# Designing a minibinder for an Actinomycetes DUF6194 protein

How can a small helical protein cover aromatic rings and other nonpolar groups when charged side chains lie among them? This site on a DUF6194 domain-containing protein from Actinomycetes poses that problem: burying hydrocarbon is generally favorable, but taking water from a charge is costly unless a partner replaces it.

Target sequence: MDVTEIRRHIVDTLPGTDVLEAAGDLFFVHDPDRDLPDARRIPWATIVTSNAYDDGSDLDRPGVFRLNVGLTKDEFARRFPAGGEHDPTALDVLLPHPTYGDRYWACVLNPDTTWPEVRDLLARGHARAVRRHAAAAARREASRGATGRVPEVEGGTRPTTSG

Starting binder, 74 residues: SLAEELQKKFLEILKKAVEKYKSPAAESAGNKYYSEFLKLDPSKMTDEELIAKFEELAKKAKEAVEEAFKYINQ

Predicted structure:
Amino acid sequence: MDVTEIRRHIVDTLPGTDVLEAAGDLFFVHDPDRDLPDARRIPWATIVTSNAYDDGSDLDRPGVFRLNVGLTKDEFARRFPAGGEHDPTALDVLLPHPTYGDRYWACVLNPDTTWPEVRDLLARGHARAVRRHAAAAARREASRGATGRVPEVEGGTRPTTSG
Amino acid sequence: SLAEELQKKFLEILKKAVEKYKSPAAESAGNKYYSEFLKLDPSKMTDEELIAKFEELAKKAKEAVEEAFKYINQ
């Protein structure tokens, strides 16, 4: 799977995904109505192609990219038992994220044989983003009914949430 | 060039945010404003205009990273 194929899979099969492209990197955000404020456009998955933010995976190698996805704590612990050793530069290996592993992010460089497992992790990460968005929309609607606020007024109101 | 120097400084600001918050939100929220800075055409701007845009966009990036981090940790 290359970057173009992974992007297409995500957009075609994981509804409500919006893709932010910046400096050669991709950020996958659940924003089905395209109405989230910038601070609430939280990616549930990313693809990075350079060492711009971290150099733990040595992304300066031609054609190498890293797909990153957030896991639950339990899912992370199951896949990465304590005492395991990991080479963060290895291609086509499911790994703890070299920077965000403490936040239960996993990564794969250039997924190939790992793609079926990576696809499942992407679907799970998307499903969590969908649930967070729906829960935040429900809280916003409950608050709106209680206060009667006008959502467009500069001084006040706020929109739906999501990761 | 000045544009290249400011691009490097922008990335240093974002790297510090990533290290401080350890959150993918730092990359996403910051990258929007970094992308806006990269889209500027330095050949159509004075050095003073370019520096002013850098300061504006870097400030917005830092604020957006902080707000995204607070939101995630509610």

Every structure and outcome here reflects a computed picture of the interface, not an experimental measurement. Each round mutates the current lead, the best binder so far, and is judged against it.

## Helix 2 and the target's strands

Binder Ser35, in helix 2, rests against target Ala22. What does Ser35Val do?

The design ranks worse, and the starting binder remains the current lead. Valine trades a hydroxyl for a branched nonpolar group, but the mutant cannot be placed reliably on the target, so there are no contacts to explain the result.

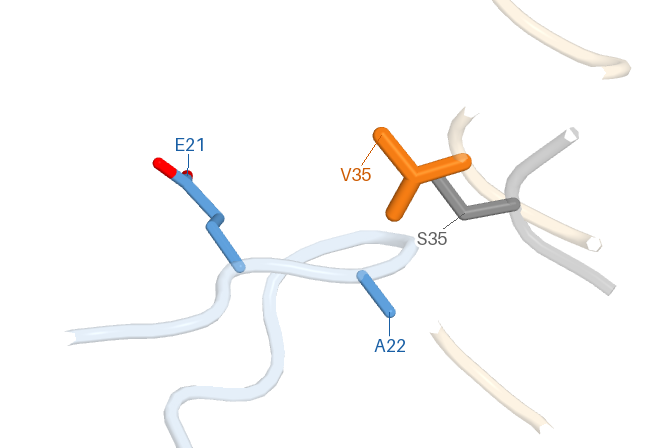
Ser35Val beside target Glu21 and Ala22, with the old side chain gray, the new one orange and target residues blue. Each close-up shows one of several predicted models, with close polar atoms joined by dashes; some don't hold up in repeat predictions, and the text doesn't count them.

Binder Glu27 lies against target Phe27, Tyr53 and Tyr100, hydrogen bonding to the last, and sits near the like charge of target Asp54. Binder Asn73 grazes target Arg103. How do Glu27Trp and Asn73Gln fare together?

The ranking is about the same, and neither is kept. Trp27 contacts only target Tyr53, and Gln73 has no steady partner. Relief from charge repulsion may offset the lost packing and hydrogen bond.

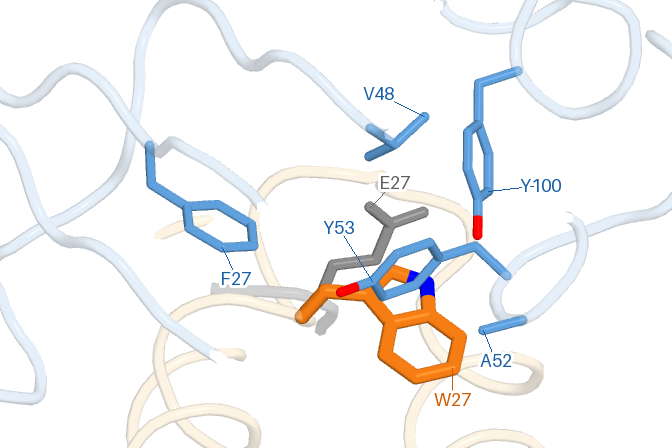
Glu27Trp among target Phe27, Tyr53 and Tyr100.

Binder Ser28, also in helix 2, touches target Phe27 and Pro43. What follows from Ser28Trp?

This design ranks better and becomes the current lead. Trp28 spreads over target Leu20, Ala22 and Phe27. Its broad ring probably covers this nonpolar strand surface more fully than serine can, outweighing a lost hydrogen bond between binder Tyr33 and target Asp38.

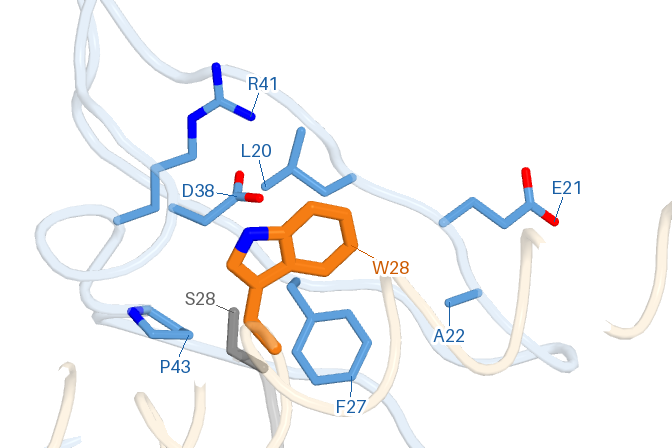
Ser28Trp with target Leu20, Ala22, Phe27 and Pro43.

## Helix 1 and target Tyr53

In helix 1, binder Leu14 leans on target Tyr53, which binder Glu19 only brushes. Where do Leu14Met and Glu19Ile leave the design?

It ranks about level, so the current lead stands. Met14 still meets target Tyr53, Ile19 makes no lasting contact, and binder Glu27 loses its packing with target Phe27. Methionine plausibly does much the same nonpolar job as leucine.

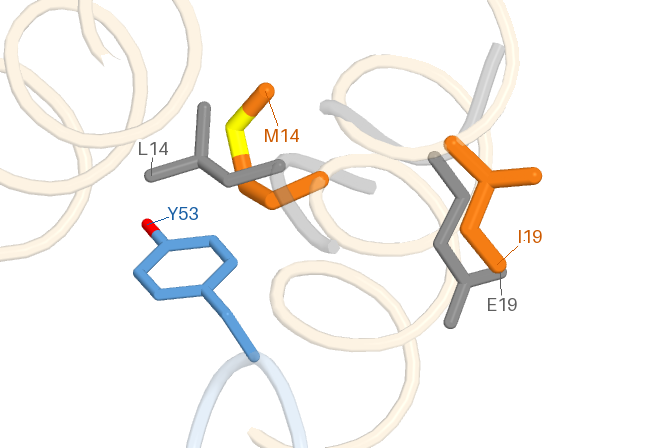
Leu14Met and Glu19Ile near target Tyr53.

Binder Leu38, in helix 2, skims target Ala23, while Leu14 again starts against target Tyr53. What comes of pairing Leu14Asn with Leu38Tyr?

The ranking hardly moves, and both mutations are dropped. Asn14 keeps the contact with target Tyr53 and adds a hydrogen bond to it, while Tyr38 finds no regular partner. Binder Glu27 also comes near the like charge of target Asp25. The new bond may compensate for the smaller nonpolar surface at position 14.

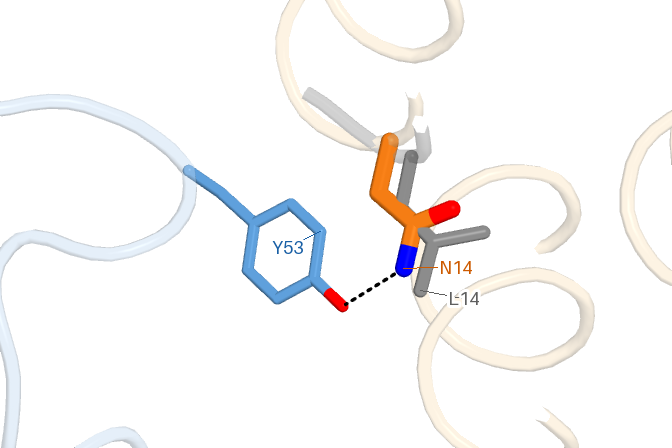
Leu14Asn next to target Tyr53.

## The surfaces around target Asp38 and Tyr53

Binder Leu11 contacts target Ala52, whereas binder Ala29, in helix 2, has no steady contact with the target. What is the effect of Leu11Lys with Ala29Trp?

The pair ranks far better, and both join Trp28 in the current lead. Lys11 gives up its contact, but Trp29 lies against target Asp38, Ala39, Arg41, Ile42 and Pro43, with hydrogen bonding to the side chain and backbone of Asp38. Elsewhere, binder Lys22 trades target Tyr100 and Asp102 for Arg103. Tryptophan's large face and ring NH seem well matched to this mixed patch, although this round cannot separate the two mutations.

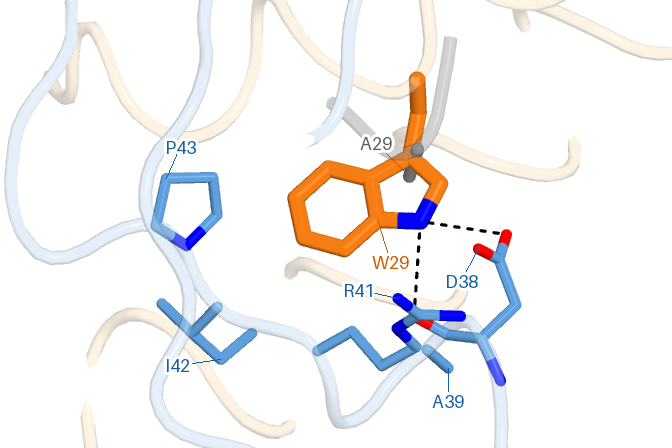
Ala29Trp with target Asp38, Ala39, Arg41, Ile42 and Pro43.

Binder Asn31, in helix 2, now nestles among target Ala22, Ala23, Phe27 and Tyr53, hydrogen bonding to the target's Ala22 backbone, Asp25 and Tyr53. Binder Ala68, in helix 3, lightly touches target Ala39 and Ile42. How does the design respond to Asn31Trp and Ala68Trp?

It ranks far worse and is discarded. No dependable bound arrangement emerges. The large rings may crowd the interface, and tryptophan is unlikely to reproduce asparagine's hydrogen bonds.

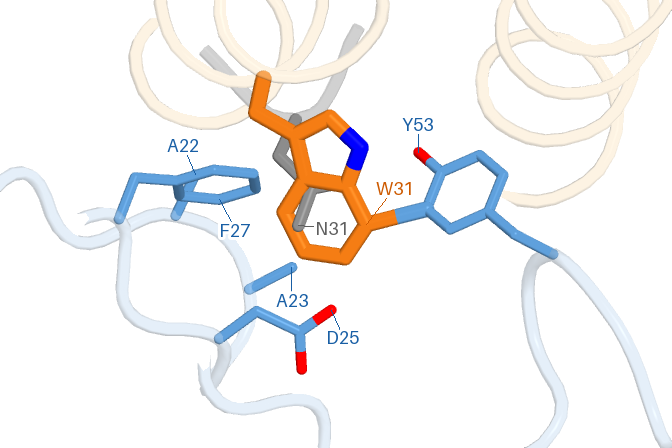
Asn31Trp among target Ala22, Asp25, Phe27 and Tyr53.

Binder Gly30, in helix 2, has only a glancing contact with target Tyr53, as Ala68 does with target Ala39 and Ile42. What happens with Gly30Met and Ala68Met?

The result ranks far worse, leaving the current lead in place. Met68 settles against target Ile42, but Met30 gains no steady contact. Binder Leu14 loses target Tyr53, and Trp29 loses its hydrogen bonds to target Asp38. Added bulk at either position may shift how the helices sit.

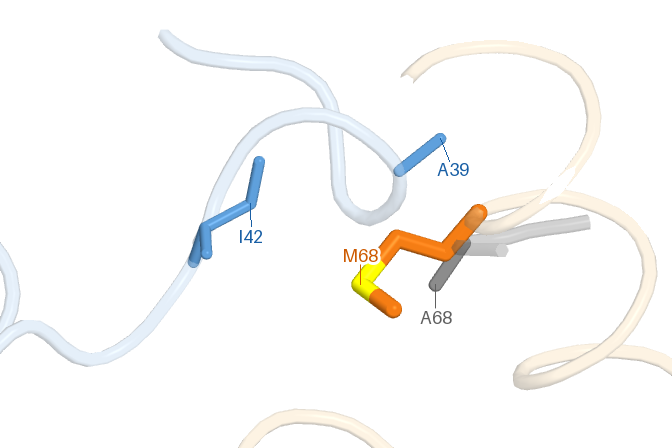
Ala68Met beside target Ala39 and Ile42.

Binder Lys15, in helix 1, lies along target Tyr53. Binder Glu27 touches target Phe27 and Tyr53, close to the target's acidic Asp25 and Asp54. How does a design with Lys15Ile and Glu27Asn compare?

It ranks far worse, and neither mutation carries forward. Asn27 keeps both ring contacts without the repulsion, but Ile15 scarcely reaches target Tyr53. Binder Asn31 also loses its backbone hydrogen bond to that tyrosine. Looser contact there may cost more than removing the charge gains.

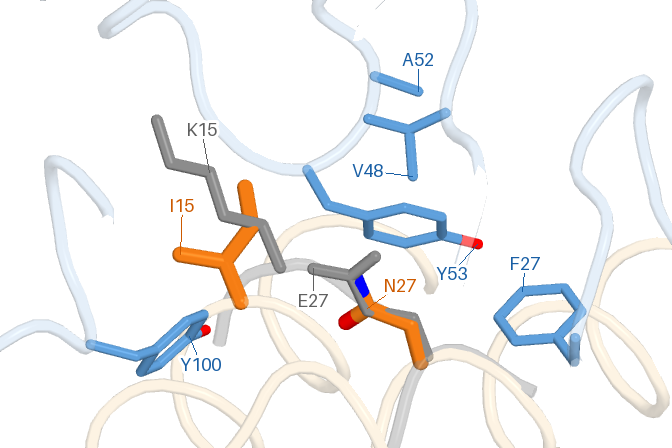
Glu27Asn and Lys15Ile with target Phe27, Ala52, Tyr53 and Tyr100.

With binder Lys15 against target Tyr53, and Asn31 hydrogen bonded to target Ala22, Asp25 and Tyr53, what do Lys15Arg and Asn31Tyr bring?

They bring a far worse ranking and are set aside. Arg15 has no consistent contact. Tyr31 touches target Asp25, Phe27, Val48 and Tyr53 but makes none of asparagine's hydrogen bonds, and binder Trp28 loses target Ala22. The new packing seems a poor substitute, though either mutation could be responsible.

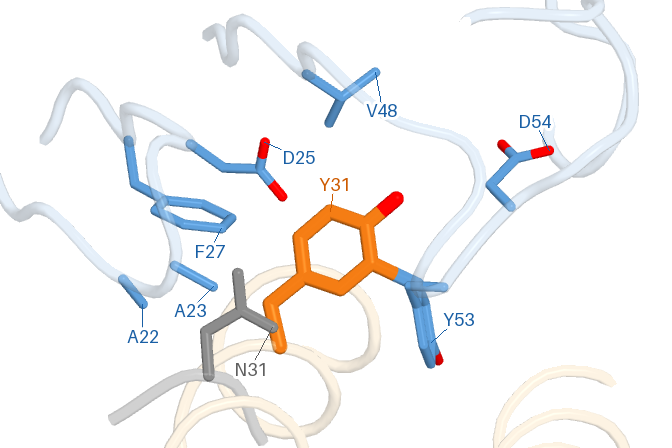
Asn31Tyr with target Asp25, Phe27, Val48 and Tyr53.

Binder Trp29 covers the target patch from Asp38 to Pro43, while the binder's own Ala52, in helix 3, has no steady target contact. What results from Trp29Ile and Ala52Gln?

The design ranks worse, so the current lead is retained. Ile29 merely brushes target Asp38, and Gln52 remains without a partner. Isoleucine lacks tryptophan's reach and side-chain hydrogen-bond donor, which suggests that nonpolar character alone is insufficient here, although Gln52 may also contribute.

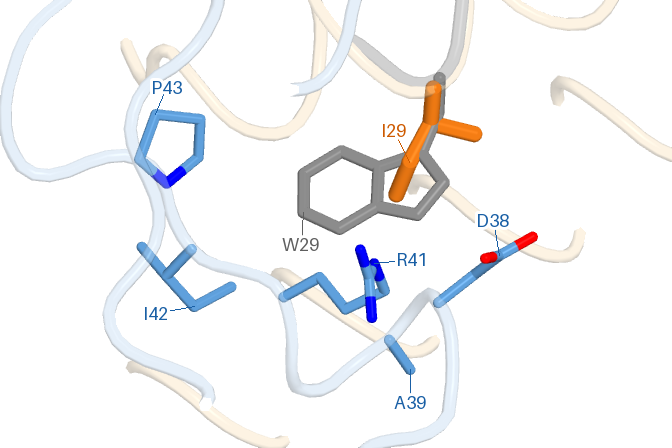
Trp29Ile near target Asp38, Ile42 and Pro43.

Binder Leu14 still sits against target Tyr53. What does Leu14Tyr do on its own?

The mutant ranks far worse and is not kept. Tyr14 maintains the contact, but binder Asn31 loses its backbone hydrogen bond to target Tyr53, Trp29 loses target Pro43, and binder Tyr71 loses target Ala39. Since methionine and asparagine are tolerated in an earlier lead, the bulky, rigid ring is a likelier problem than polarity.

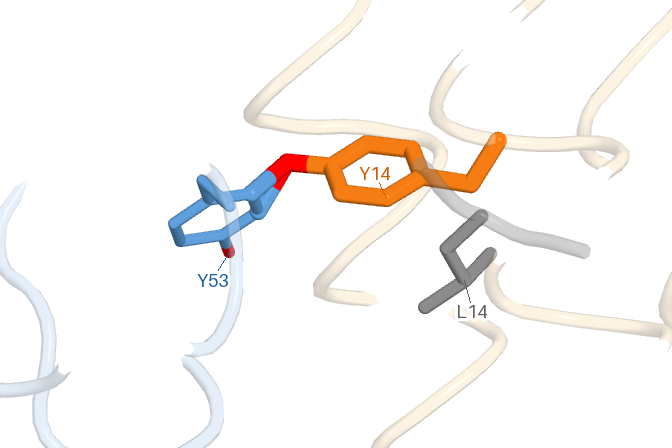
Leu14Tyr beside target Tyr53.

## The contact faces of helices 2 and 3

Binder Glu67, in helix 3, just reaches target Ala39. How does Glu67Leu turn out?

It ranks far worse, and glutamate stays. Leu67 touches target Ala39 just as lightly. Elsewhere, binder Lys22 moves from target Arg103 to Tyr100, and binder Glu27 gains a backbone hydrogen bond to target Tyr53. These contacts do not explain so large a drop.

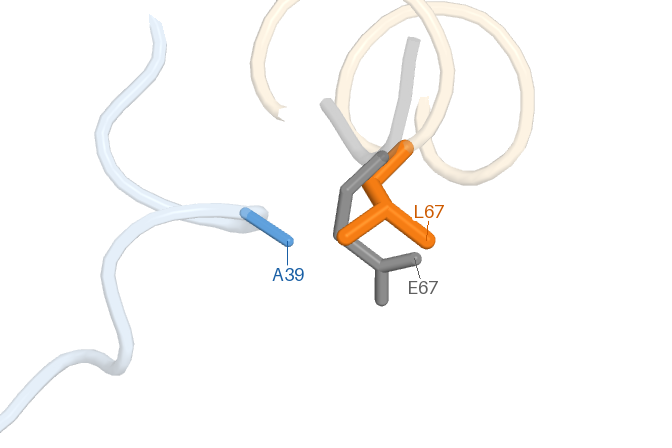
Glu67Leu next to target Ala39.

Binder Asn31 hydrogen bonds to target Ala22, Asp25 and Tyr53, and Ala68 grazes target Ala39 and Ile42. Where does Asn31Val with Ala68Tyr rank?

This combination ranks far worse and is dropped. Val31 contacts target Ala22, Phe27 and Tyr53 without hydrogen bonds. Tyr68 meets target Ile42, while binder Trp29 loses both that residue and its bond to the target's Asp38 side chain. Lost polar contacts and competition between the two rings are both plausible causes.

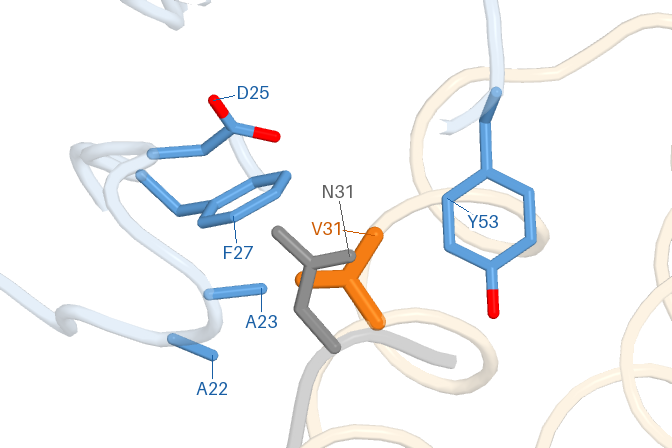
Asn31Val among target Ala22, Asp25, Phe27 and Tyr53.

Binder Tyr71, in helix 3, rests on target Ala39 and Arg40. What is the consequence of Tyr71Leu?

The design ranks worse, and tyrosine is retained. Leu71 keeps target Ala39 but loses Arg40, probably because it lacks the length and flat face that suit packing beside arginine.

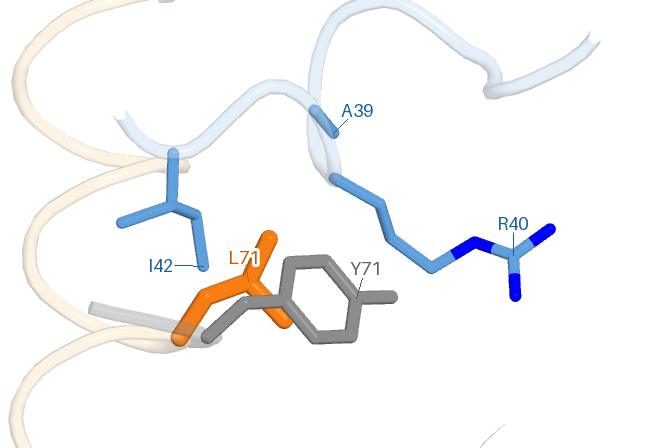
Tyr71Leu with target Ala39, Arg40 and Ile42.

Binder Ser35 now only skims target Ala22 and Ala23, and binder Ala64, in helix 3, has no regular target contact. How do Ser35Val and Ala64Lys fare?

Together they rank better, and both enter the current lead. Val35 fits against the two target alanines, while Lys64 forms a salt bridge with target Asp38. Binder Lys15 also gains a salt bridge to target Asp55 and a hydrogen bond to the backbone of target Asn51. Charge pairing and closer nonpolar contact may both help. Because Ser35Val alone ranks worse in the starting binder, either its effect depends on context or Lys64 outweighs its cost.

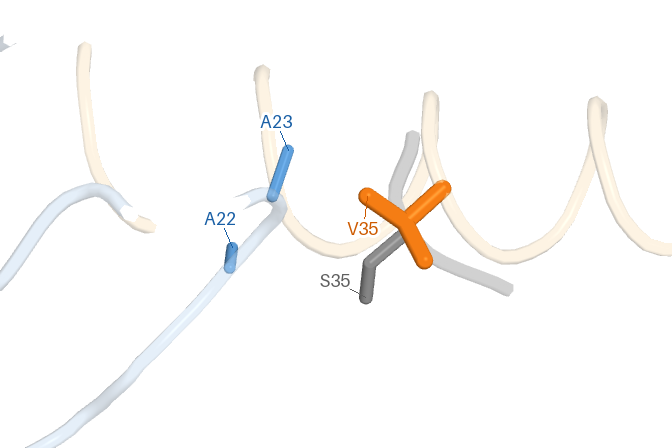
Ser35Val beside target Ala22 and Ala23.

In this lead, binder Trp29 contacts only target Asp38, and binder Ile72, in helix 3, lies against target Ile42. What follows from Trp29Glu and Ile72Met?

The design ranks far worse, and neither mutation is adopted. Its placement on the target is too uncertain to read contacts from. Glutamate near target Asp38 could be repelled, but a contribution from Met72 cannot be excluded.

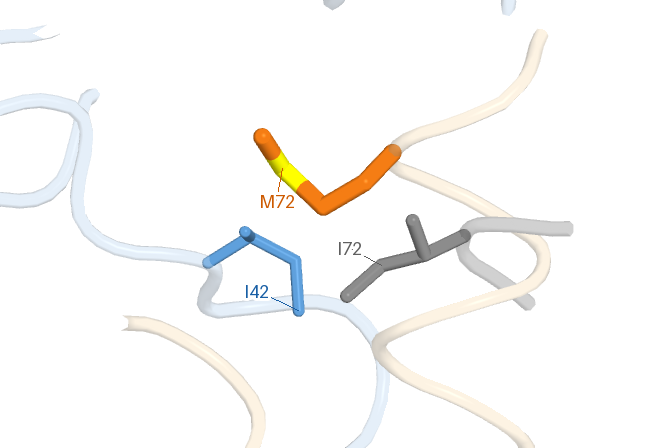
Ile72Met next to target Ile42.

## The whole interface

The best design overall carries Leu11Lys, Ser28Trp, Ala29Trp, Ser35Val and Ala64Lys. It ranks far better than the starting binder, and its interface is predicted with confidence.

Final sequence: SLAEELQKKFKEILKKAVEKYKSPAAEWWGNKYYVEFLKLDPSKMTDEELIAKFEELAKKAKEKVEEAFKYINQ

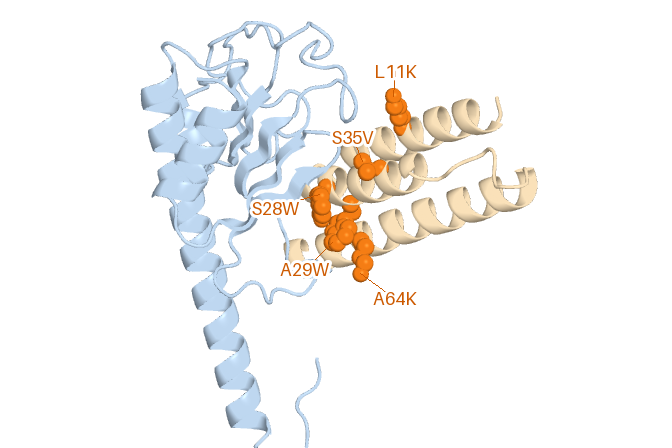
The final complex, with the target pale blue, the binder pale orange and side chains that differ from the start as orange spheres.

The predictions favor an interface centered on binder helix 2. Position 28 suits a broad aromatic side chain over target Leu20, Ala22 and Phe27, the only gain isolated by a single mutation. Tryptophan is also favored at 29, beside target Asp38, although its wider contacts do not persist in the final design. Position 31 appears to need a compact amide that hydrogen bonds to the target's Ala22 backbone and Tyr53, though every replacement comes with a second mutation.

Around this center, the favored binder pairs Lys15, Lys22 and Lys64 with target Asp55, Asp102 and Asp38, respectively. It places a medium-sized side chain at 14 against target Tyr53, Tyr71 against target Arg40, and Ile72 against target Ile42. Val35 suits the target's Ala22 and Ala23 in this setting, but is not favored as a lone change to the starting binder.

The predictions disfavor tyrosine at binder position 14 and leucine at 67 or 71. On the weaker evidence of paired mutations, they also argue against enlarging Gly30 or Ala68, replacing Lys15 or Asn31, and putting a shorter nonpolar or acidic side chain at 29.